Interviewer: The target is a bacterial DUF4440 domain-containing protein: MPTPQKTLIDLEKKFWQSMVNQDTDTALEMLSEPSLMVSSHGAMKFDHASYRKMAEQGNMVVTSFELSDVEVVFPNDATAIVTYHVKQAVAPRGDGKKATQQEMNDSSTWVKNGKGWQCVMHTETPAEAAPTKH

The starting antibody Fv, its heavy (HC) and light (LC) chains each numbered sequentially, is: VH: QVQLVESGGGLIQPGGSLRLSCAVSGFTFDFQILTWVRQAPGKGLEWVSVIWPSGRTYYADSVVGRFTISRDNSKNTLYLQMNSLRAEDTAVYYCASGEFMPFSSVVERYWGQGTLVTVSS VL: DIQMTQSPSTLSASVGDRVTITCRASQSGSRYRAWYQQKPGKAPKLLIYDTSRLQSGVPSRFSGSGSGTEFTLTISSLQPDDFATYYCQQRDSGYRYTFGQGTKVDIK

Predicted complex (target, then binder):
Amino acid sequence: MPTPQKTLIDLEKKFWQSMVNQDTDTALEMLSEPSLMVSSHGAMKFDHASYRKMAEQGNMVVTSFELSDVEVVFPNDATAIVTYHVKQAVAPRGDGKKATQQEMNDSSTWVKNGKGWQCVMHTETPAEAAPTKH
Amino acid sequence: QVQLVESGGGLIQPGGSLRLSCAVSGFTFDFQILTWVRQAPGKGLEWVSVIWPSGRTYYADSVVGRFTISRDNSKNTLYLQMNSLRAEDTAVYYCASGEFMPFSSVVERYWGQGTLVTVSS
Amino acid sequence: DIQMTQSPSTLSASVGDRVTITCRASQSGSRYRAWYQQKPGKAPKLLIYDTSRLQSGVPSRFSGSGSGTEFTLTISSLQPDDFATYYCQQRDSGYRYTFGQGTKVDIK
């Protein structure tokens, strides 16, 4: 049996992998309705229809990711907060040669219900790293 | 693919009013931050106004109280109502949009080709 | 609004030169800083956002840095395609944006 921490780390990675695979159905199984995204650009609330539209029709896609320094805290048995550093590559859809790498400090809030864990909020802020090399 | 097309520009006298429209073709209008930027002939870029998906609006000091930004998500259209126009408002007006990615804060920017507003007696 | 001053207003450089454009804000406070490129008759194109992050599709010879009231765009080795006017932009804590007045780069 995986530890509770391992379960959440695997869910976070599964979400990132769903973006790389462009597997929106898998992502939506893990997202609450609605869910929140907060970044240096502001806060957004989105539902599953909006996520699907952005993920499937967006011009930009995630092409790779690497998580590090992952930590999980459980304020209670039904709530988990995951924090980590991510090195991600993002490119125009269908044009992976134009990928650029970005380093961010992320957090996700997961809530457990009868259907399992769902992500209710994700945050991402710039890390102090230098621009990525190609 | 996202496409932005501005319309509603033209010649107007000082003190007049004009409403600009920006039609957005694309999938994410409801979740985009939408912006008006202007450029007087031969001059640099000047930010005018922004509207957030929540409906919150912000304005440059040069236009606050005279211009109103708004959006209609059912029509995928951004508007700029310009009242009490002045000669200084003469410019090409661009609409611009970010494309938010859900779960990533990486943002792409798209621009229209602009619509000319001339304020002259 | 924050007042933004770019320097230089114009510059001439040879292909291969390292070019630096500086933007100075009247007050510190924003972490969102961007650089745009505009060619004649075209809409602006985003190069750098959040001070140092390279926009997708932008060549790696472009870079940004800065803190406080001053930030820079650097082109490590100027290319013929880099002839353009460059604008800095900053967002203040009140979510208002300001552009610098622009820097025209002439290539010899």
């Amino acid at each position: 049996m995986p530890t509770p921490q391992k379960t959440l780390i695997d869910l976070e990675k599964k979400f990132w992998q769903s973006m790389v695979n462009q597997d929106t159905d898998t992502a939506l199984e893990m997202l609450s309705e609605p869910s929140l995204m907060v970044s240096s650009h502001g806060a957004m609330k989105f539902d599953h229809a909006s996520y699907r539209k952005m993920a499937e029709q967006g011009n930009m896609v995630v092409t790779s990711f690497e998580l590090s320094d992952v930590e999980v805290v459980f304020p209670n048995d039904a709530t988990a907060i995951v924090t980590y550093h991510v090195k991600q590559a993002v490119a125009p859809r269908g044009d992976g040669k134009k990928a650029t790498q970005q380093e961010m400090n992320d957090s996700s809030t997961w809530v457990k219900n009868g259907k399992g864990w769902q992500c209710v909020m994700h945050t991402e802020t710039p890390a102090e790293a230098a621009p990525t090399k190609h | 693919q996202v496409q932005l097309v501005e319309s509603g520009g033209g010649l107007i006298q000082p003190g007049g009013s004009l409403r600009l429209s920006c039609a957005v073709s694309g999938f994410t209008f409801d979740f985009q931050i939408l912006t008006w930027v202007r450029q007087a002939p031969g001059k640099g870029l000047e930010w005018v106004s922004v509207i957030w998906p929540s409906g919150r609006t912000y304005y440059a000091d040069s236009v606050v109280g005279r211009f109103t930004i708004s959006r209609d998500n059912s029509k995928n259209t951004l508007y700029l109502q310009m009242n009490s126009l002045r000669a200084e408002d003469t410019a090409v007006y661009y609409c611009a949009s970010g494309e938010f990615m859900p779960f990533s804060s990486v943002v792409e920017r798209y621009w229209g080709q602009g619509t000319l507003v001339t304020v002259s007696s | 609004d924050i007042q933004m001053t770019q320097s230089p207003s114009t510059l001439s450089a040879s292909v291969g030169d390292r070019v630096t454009i500086t933007c100075r804000a009247s007050q510190s406070g924003s972490r969102y800083r961007a650089w745009y490129q505009q060619k004649p008759g075209k809409a602006p194109k985003l190069l750098i956002y959040d001070t140092s992050r390279l926009q997708s599709g932008v060549p790696s010879r472009f870079s940004g840095s800065g803190s406080g009231t001053e930030f820079t765009l650097t082109i490590s080795s100027l290319q013929p395609d880099d002839f353009a006017t460059y604008y800095c932009q900053q967002r203040d804590s009140g979510y208002r944006y300001t552009f610098g007045q622009g820097t025209k780069v002439d290539i010899k």

Designer: Every structure and effect here is computed, not measured.

Interviewer: The first trial is HC Glu99Thr + HC Phe100Lys + LC Ser56Glu. Glu99 and Ser56 hydrogen-bond to the target's backbone at Asn59 and Lys98 respectively, while Phe100 touches its His41 and Met44. Any binding benefit?

Designer: None, it's a predicted liability. No reliable pose emerges, and the blame can't be divided among the substitutions.

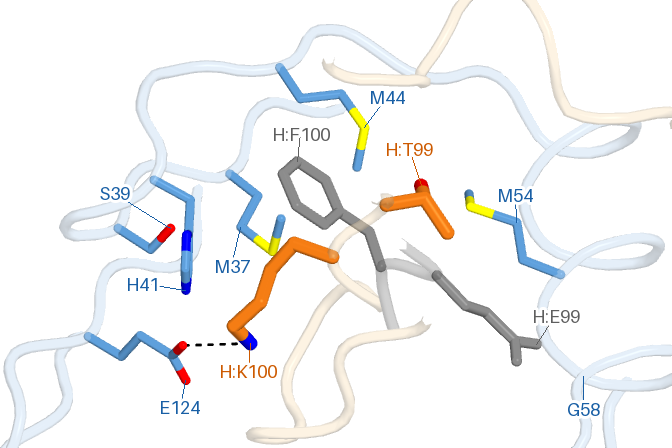
HC Glu99Thr and Phe100Lys near target His41, Met44 and Gly58, with old side chains gray, new ones orange and target residues blue. Dashes in these pictures mark polar contacts in a single prediction; the discussion ignores those that don't recur across predictions.

Interviewer: HC Glu108, in CDR-H3, lies against target Met60. Which way does affinity move with Glu108Phe?

Designer: Sharply downward, in the prediction, with no dependable pose. The ring may be too bulky there, or the carboxylate may be missed.

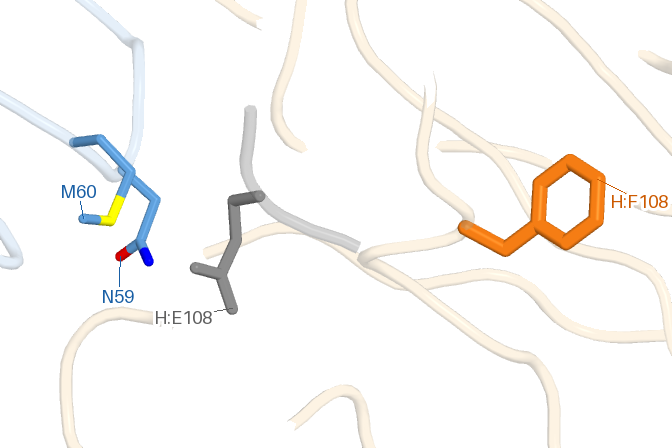
HC Glu108Phe, laid onto the parent's pose, beside target Asn59 and Met60.

Interviewer: In CDR-H1, HC Phe31 touches target Met44, Ser50 and Met54. Is Phe31Met harmful or helpful?

Designer: Helpful, the prediction suggests, and this becomes the parent. Methionine keeps those neighbours and adds target Phe46, which HC Pro102 now reaches too. A flexible chain probably fits this largely hydrophobic patch better than a rigid ring.

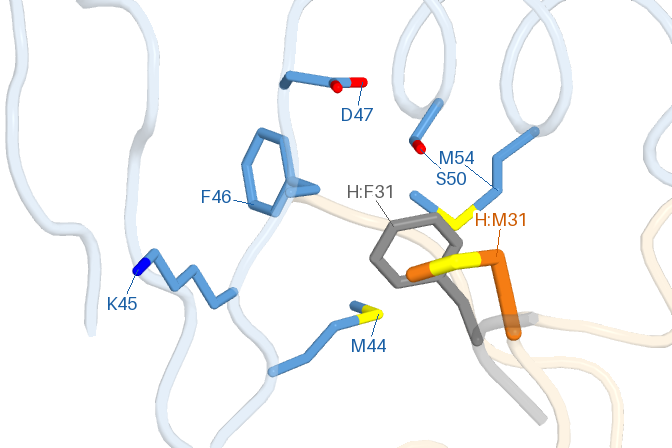
HC Phe31Met among target Met44, Phe46, Ser50 and Met54.

Interviewer: Next is HC Asp30Glu + Met31Phe + Met101Leu. Asp30 forms a salt bridge with target Lys53, Met31 occupies that patch, and Met101 touches target Met60, Val61 and Val90. What happens to the bound state?

Designer: It's predicted to be destabilised, so the parent stays. The salt bridge survives, but the Phe46 contacts vanish and Leu101 reaches only Met60. Losing either methionine could be responsible.

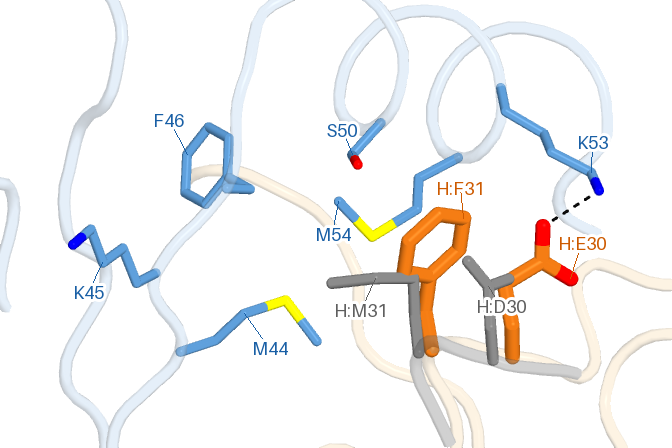
HC Asp30Glu and Met31Phe near target Met44, Phe46, Lys53 and Met54.

Interviewer: HC Ser104 hydrogen-bonds to target Gln88. Is Ser104Gly favourable for binding?

Designer: No, it's predicted to be strongly unfavourable, and the pose becomes uncertain. Glycine removes the hydroxyl and probably loosens CDR-H3 as well.

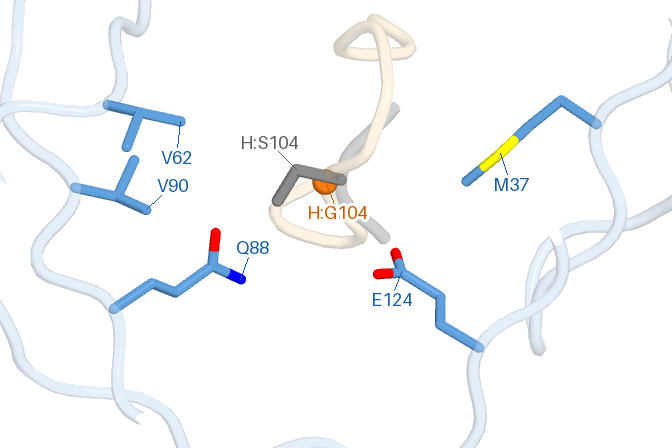
HC Ser104Gly near target Gln88, Val90 and Glu124.

Interviewer: HC Val106 rests on target Val90. Any benefit from Val106Ala?

Designer: Yes, a predicted benefit, and it's carried forward. Alanine still touches Val90, and HC Glu99 gains target Met60. However, HC Met101 loses Val90, and LC Arg53 loses target Glu103 and Pro126. The contacts don't explain the gain; perhaps a smaller side chain lets the loop settle.

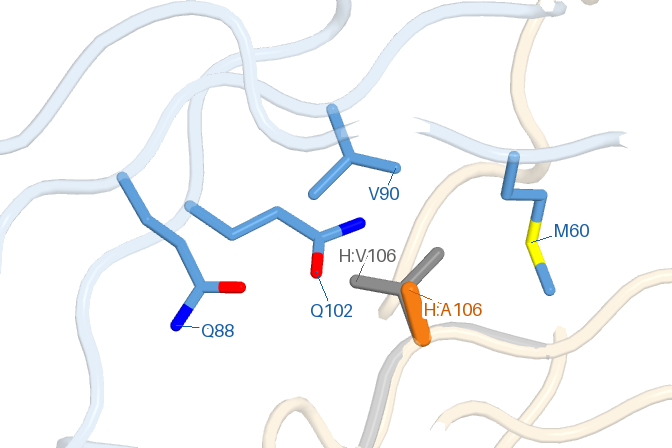
HC Val106Ala near target Gln88 and Val90.

Interviewer: HC Met101 now touches target Met60 and Val61. Where does Met101Phe take affinity?

Designer: Far downward, as modelled. The ring leaves those partners and merely grazes target Met37 and Met54, while HC Ser105 loses a backbone hydrogen bond to target His41. This spot seems to need a slender, flexible chain.

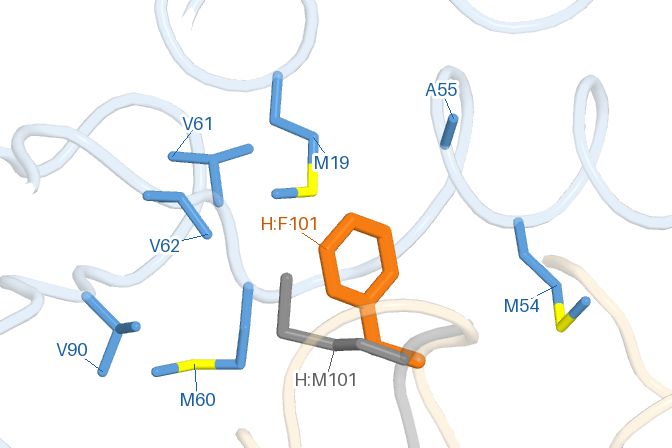
HC Met101Phe near target Met54, Met60 and Val61.

Interviewer: HC Phe103 nestles among the target's helical Phe15, Trp16 and Met19, and His122 on a strand. Does Phe103Val help or harm?

Designer: It apparently does great harm, with no trustworthy pose predicted. Valine is probably too short to fill this aromatic pocket.

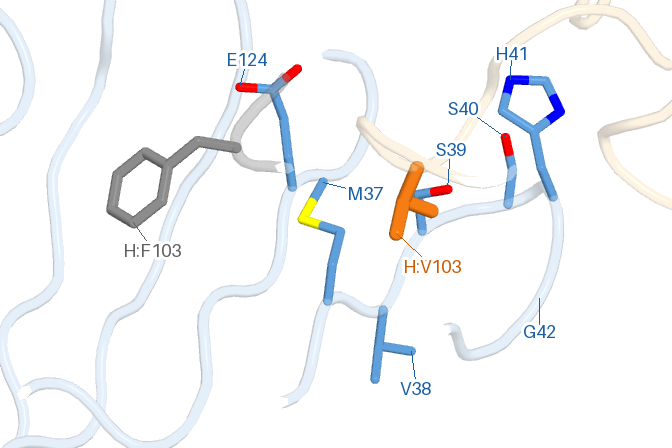
HC Phe103Val, laid onto the parent's pose, with target Met37, His41 and Glu124.

Interviewer: How does Phe103Lys, in that same pocket, affect the bound state?

Designer: It's greatly destabilised in the prediction. Lysine retains the ring's neighbours and even forms a salt bridge with target Glu12. That presumably can't repay the cost of burying a charge and losing aromatic packing.

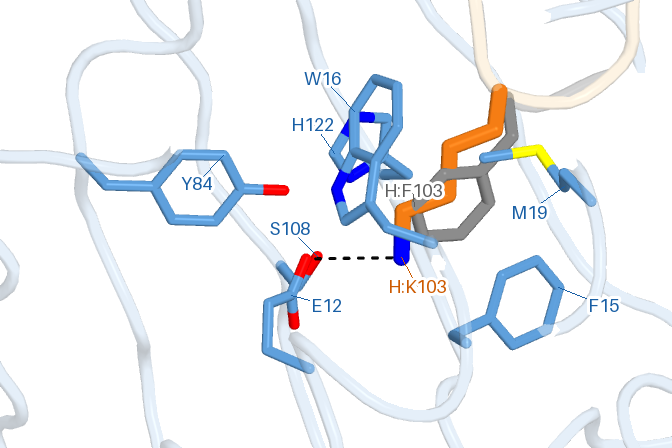
HC Phe103Lys among target Glu12, Phe15, Trp16, Met19 and His122.

Interviewer: And is Phe103Leu favourable there?

Designer: No, it's expected to be very unfavourable, with no convincing pose. Since valine, lysine and leucine all fare badly, the pocket seems to want a broad, flat ring, beyond simple hydrophobicity.

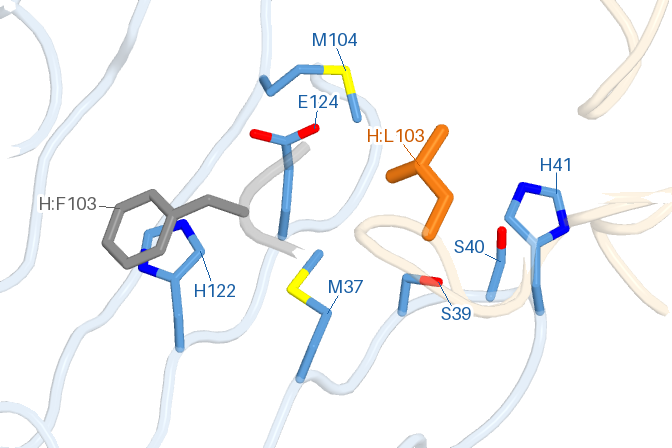
HC Phe103Leu, laid onto the parent's pose, with target Met37, Met104 and His122.

Interviewer: Now HC Thr28Pro + Pro53Phe + Val107Tyr. Thr28 touches target Lys53 and Met54, Pro53 in CDR-H2 has no steady partner, and Val107 meets target His41. Any binding benefit?

Designer: Yes, a predicted one, making this the parent. Pro28 keeps only Lys53, Phe53 reaches target Met44, and Tyr107 stays against His41. HC Phe103 also gains target Cys119, and LC Ser56 gains target Pro92. The added rings may cover more surface, but no substitution can be credited alone.

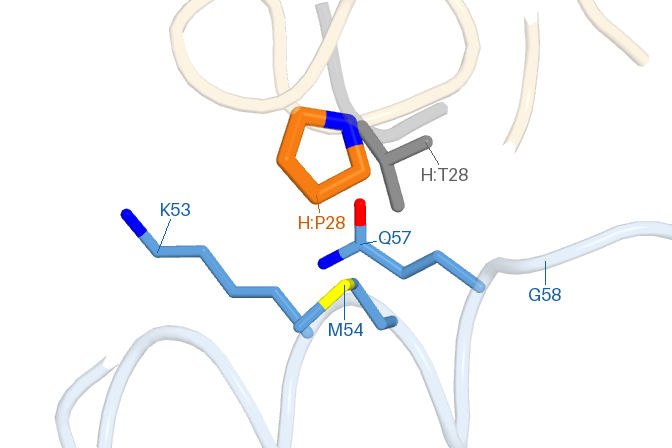
HC Thr28Pro near target Lys53, Met54 and Gln57.

Interviewer: Consider HC Met31Val + Met101Leu + Glu108Met. Met31 touches target Met44, Ser50 and Met54, and Met101 touches target Met60 and Val61. Glu108 lies on Met60 and hydrogen-bonds to target Asn59. Which way does affinity go?

Designer: Predicted affinity falls steeply, and no pose is dependable. Shorter, branched side chains may fit poorly, and methionine can't replace the carboxylate's hydrogen bonding, but their effects are inseparable here.

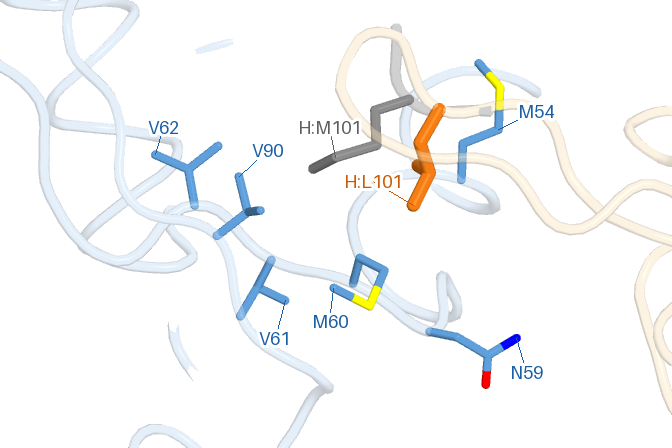
HC Met101Leu near target Met60, Val61 and Val90.

Interviewer: Take HC Met101Leu + HC Tyr107Val + LC Gly94Ser. Met101 has those same partners, Tyr107 leans on target His41, and Gly94 has no steady contact. Harmful or helpful?

Designer: Harmful, by the prediction. Leu101 misses Val61, Val107 still touches His41, and Ser94 finds no partner. Every variant with Leu101 trails its parent, which casts suspicion on leucine, though it never appears alone.

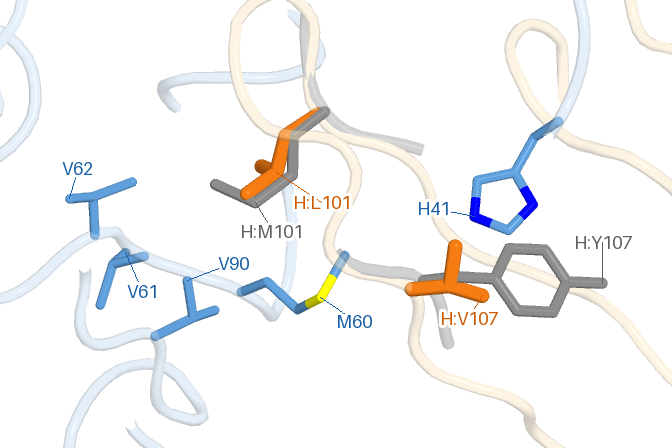
HC Met101Leu and Tyr107Val near target His41, Met60 and Val61.

Interviewer: With HC Tyr107 against target His41, what does Tyr107Pro do to the bound state?

Designer: It's predicted to be severely destabilised. Proline still touches His41, but HC Ser105 loses hydrogen bonds to target His41 and Glu124, gaining one to target Ser39. Proline's constrained backbone probably distorts the loop.

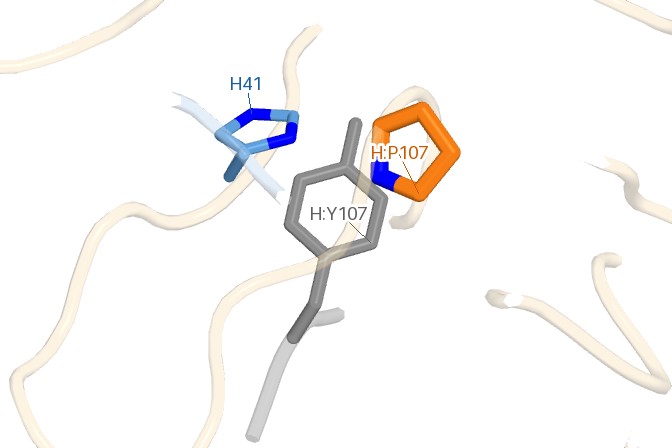
HC Tyr107Pro beside target His41, with the parent laid onto the new pose.

Interviewer: Which design is best overall?

Designer: The one carrying HC Thr28Pro + Phe31Met + Pro53Phe + Val106Ala + Val107Tyr, predicted to bind far better than the start: VH: QVQLVESGGGLIQPGGSLRLSCAVSGFPFDMQILTWVRQAPGKGLEWVSVIWFSGRTYYADSVVGRFTISRDNSKNTLYLQMNSLRAEDTAVYYCASGEFMPFSSAYERYWGQGTLVTVSS VL: DIQMTQSPSTLSASVGDRVTITCRASQSGSRYRAWYQQKPGKAPKLLIYDTSRLQSGVPSRFSGSGSGTEFTLTISSLQPDDFATYYCQQRDSGYRYTFGQGTKVDIK

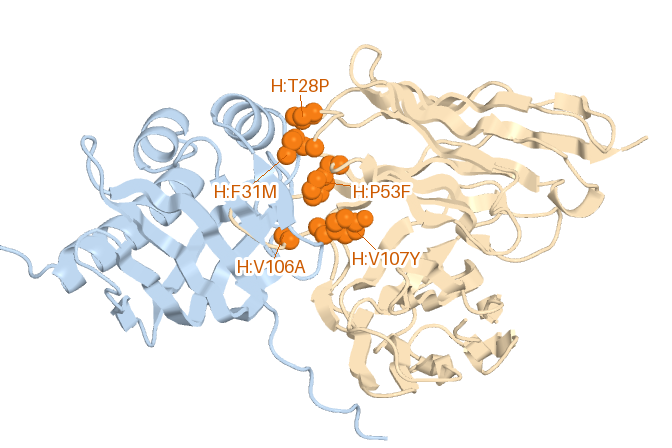
The final complex, with the target pale blue, the binder pale orange and side chains that differ from the start as orange spheres.

Interviewer: What does this target want from a binder?

Designer: The predictions favour an interface carried by CDR-H3. They want phenylalanine at HC 103 in the target's Phe15 and Trp16 pocket, serine at HC 104 for target Gln88, and Ser105's hydrogen bonds to target His41 and Glu124 preserved. Flexible methionines suit HC 31, near target Met44 and Met54, and HC 101, against target Met60 and Val61. Small alanine suits HC 106, and glutamate is worth keeping at HC 108. Rings at HC 53 and 107 look useful, though they are supported only in combination.

The predictions argue against non-aromatic residues at HC 103, even one offering a salt bridge, and against phenylalanine at HC 101 or 108. They also discourage glycine at HC 104 and proline at HC 107, both of which may upset the loop's shape.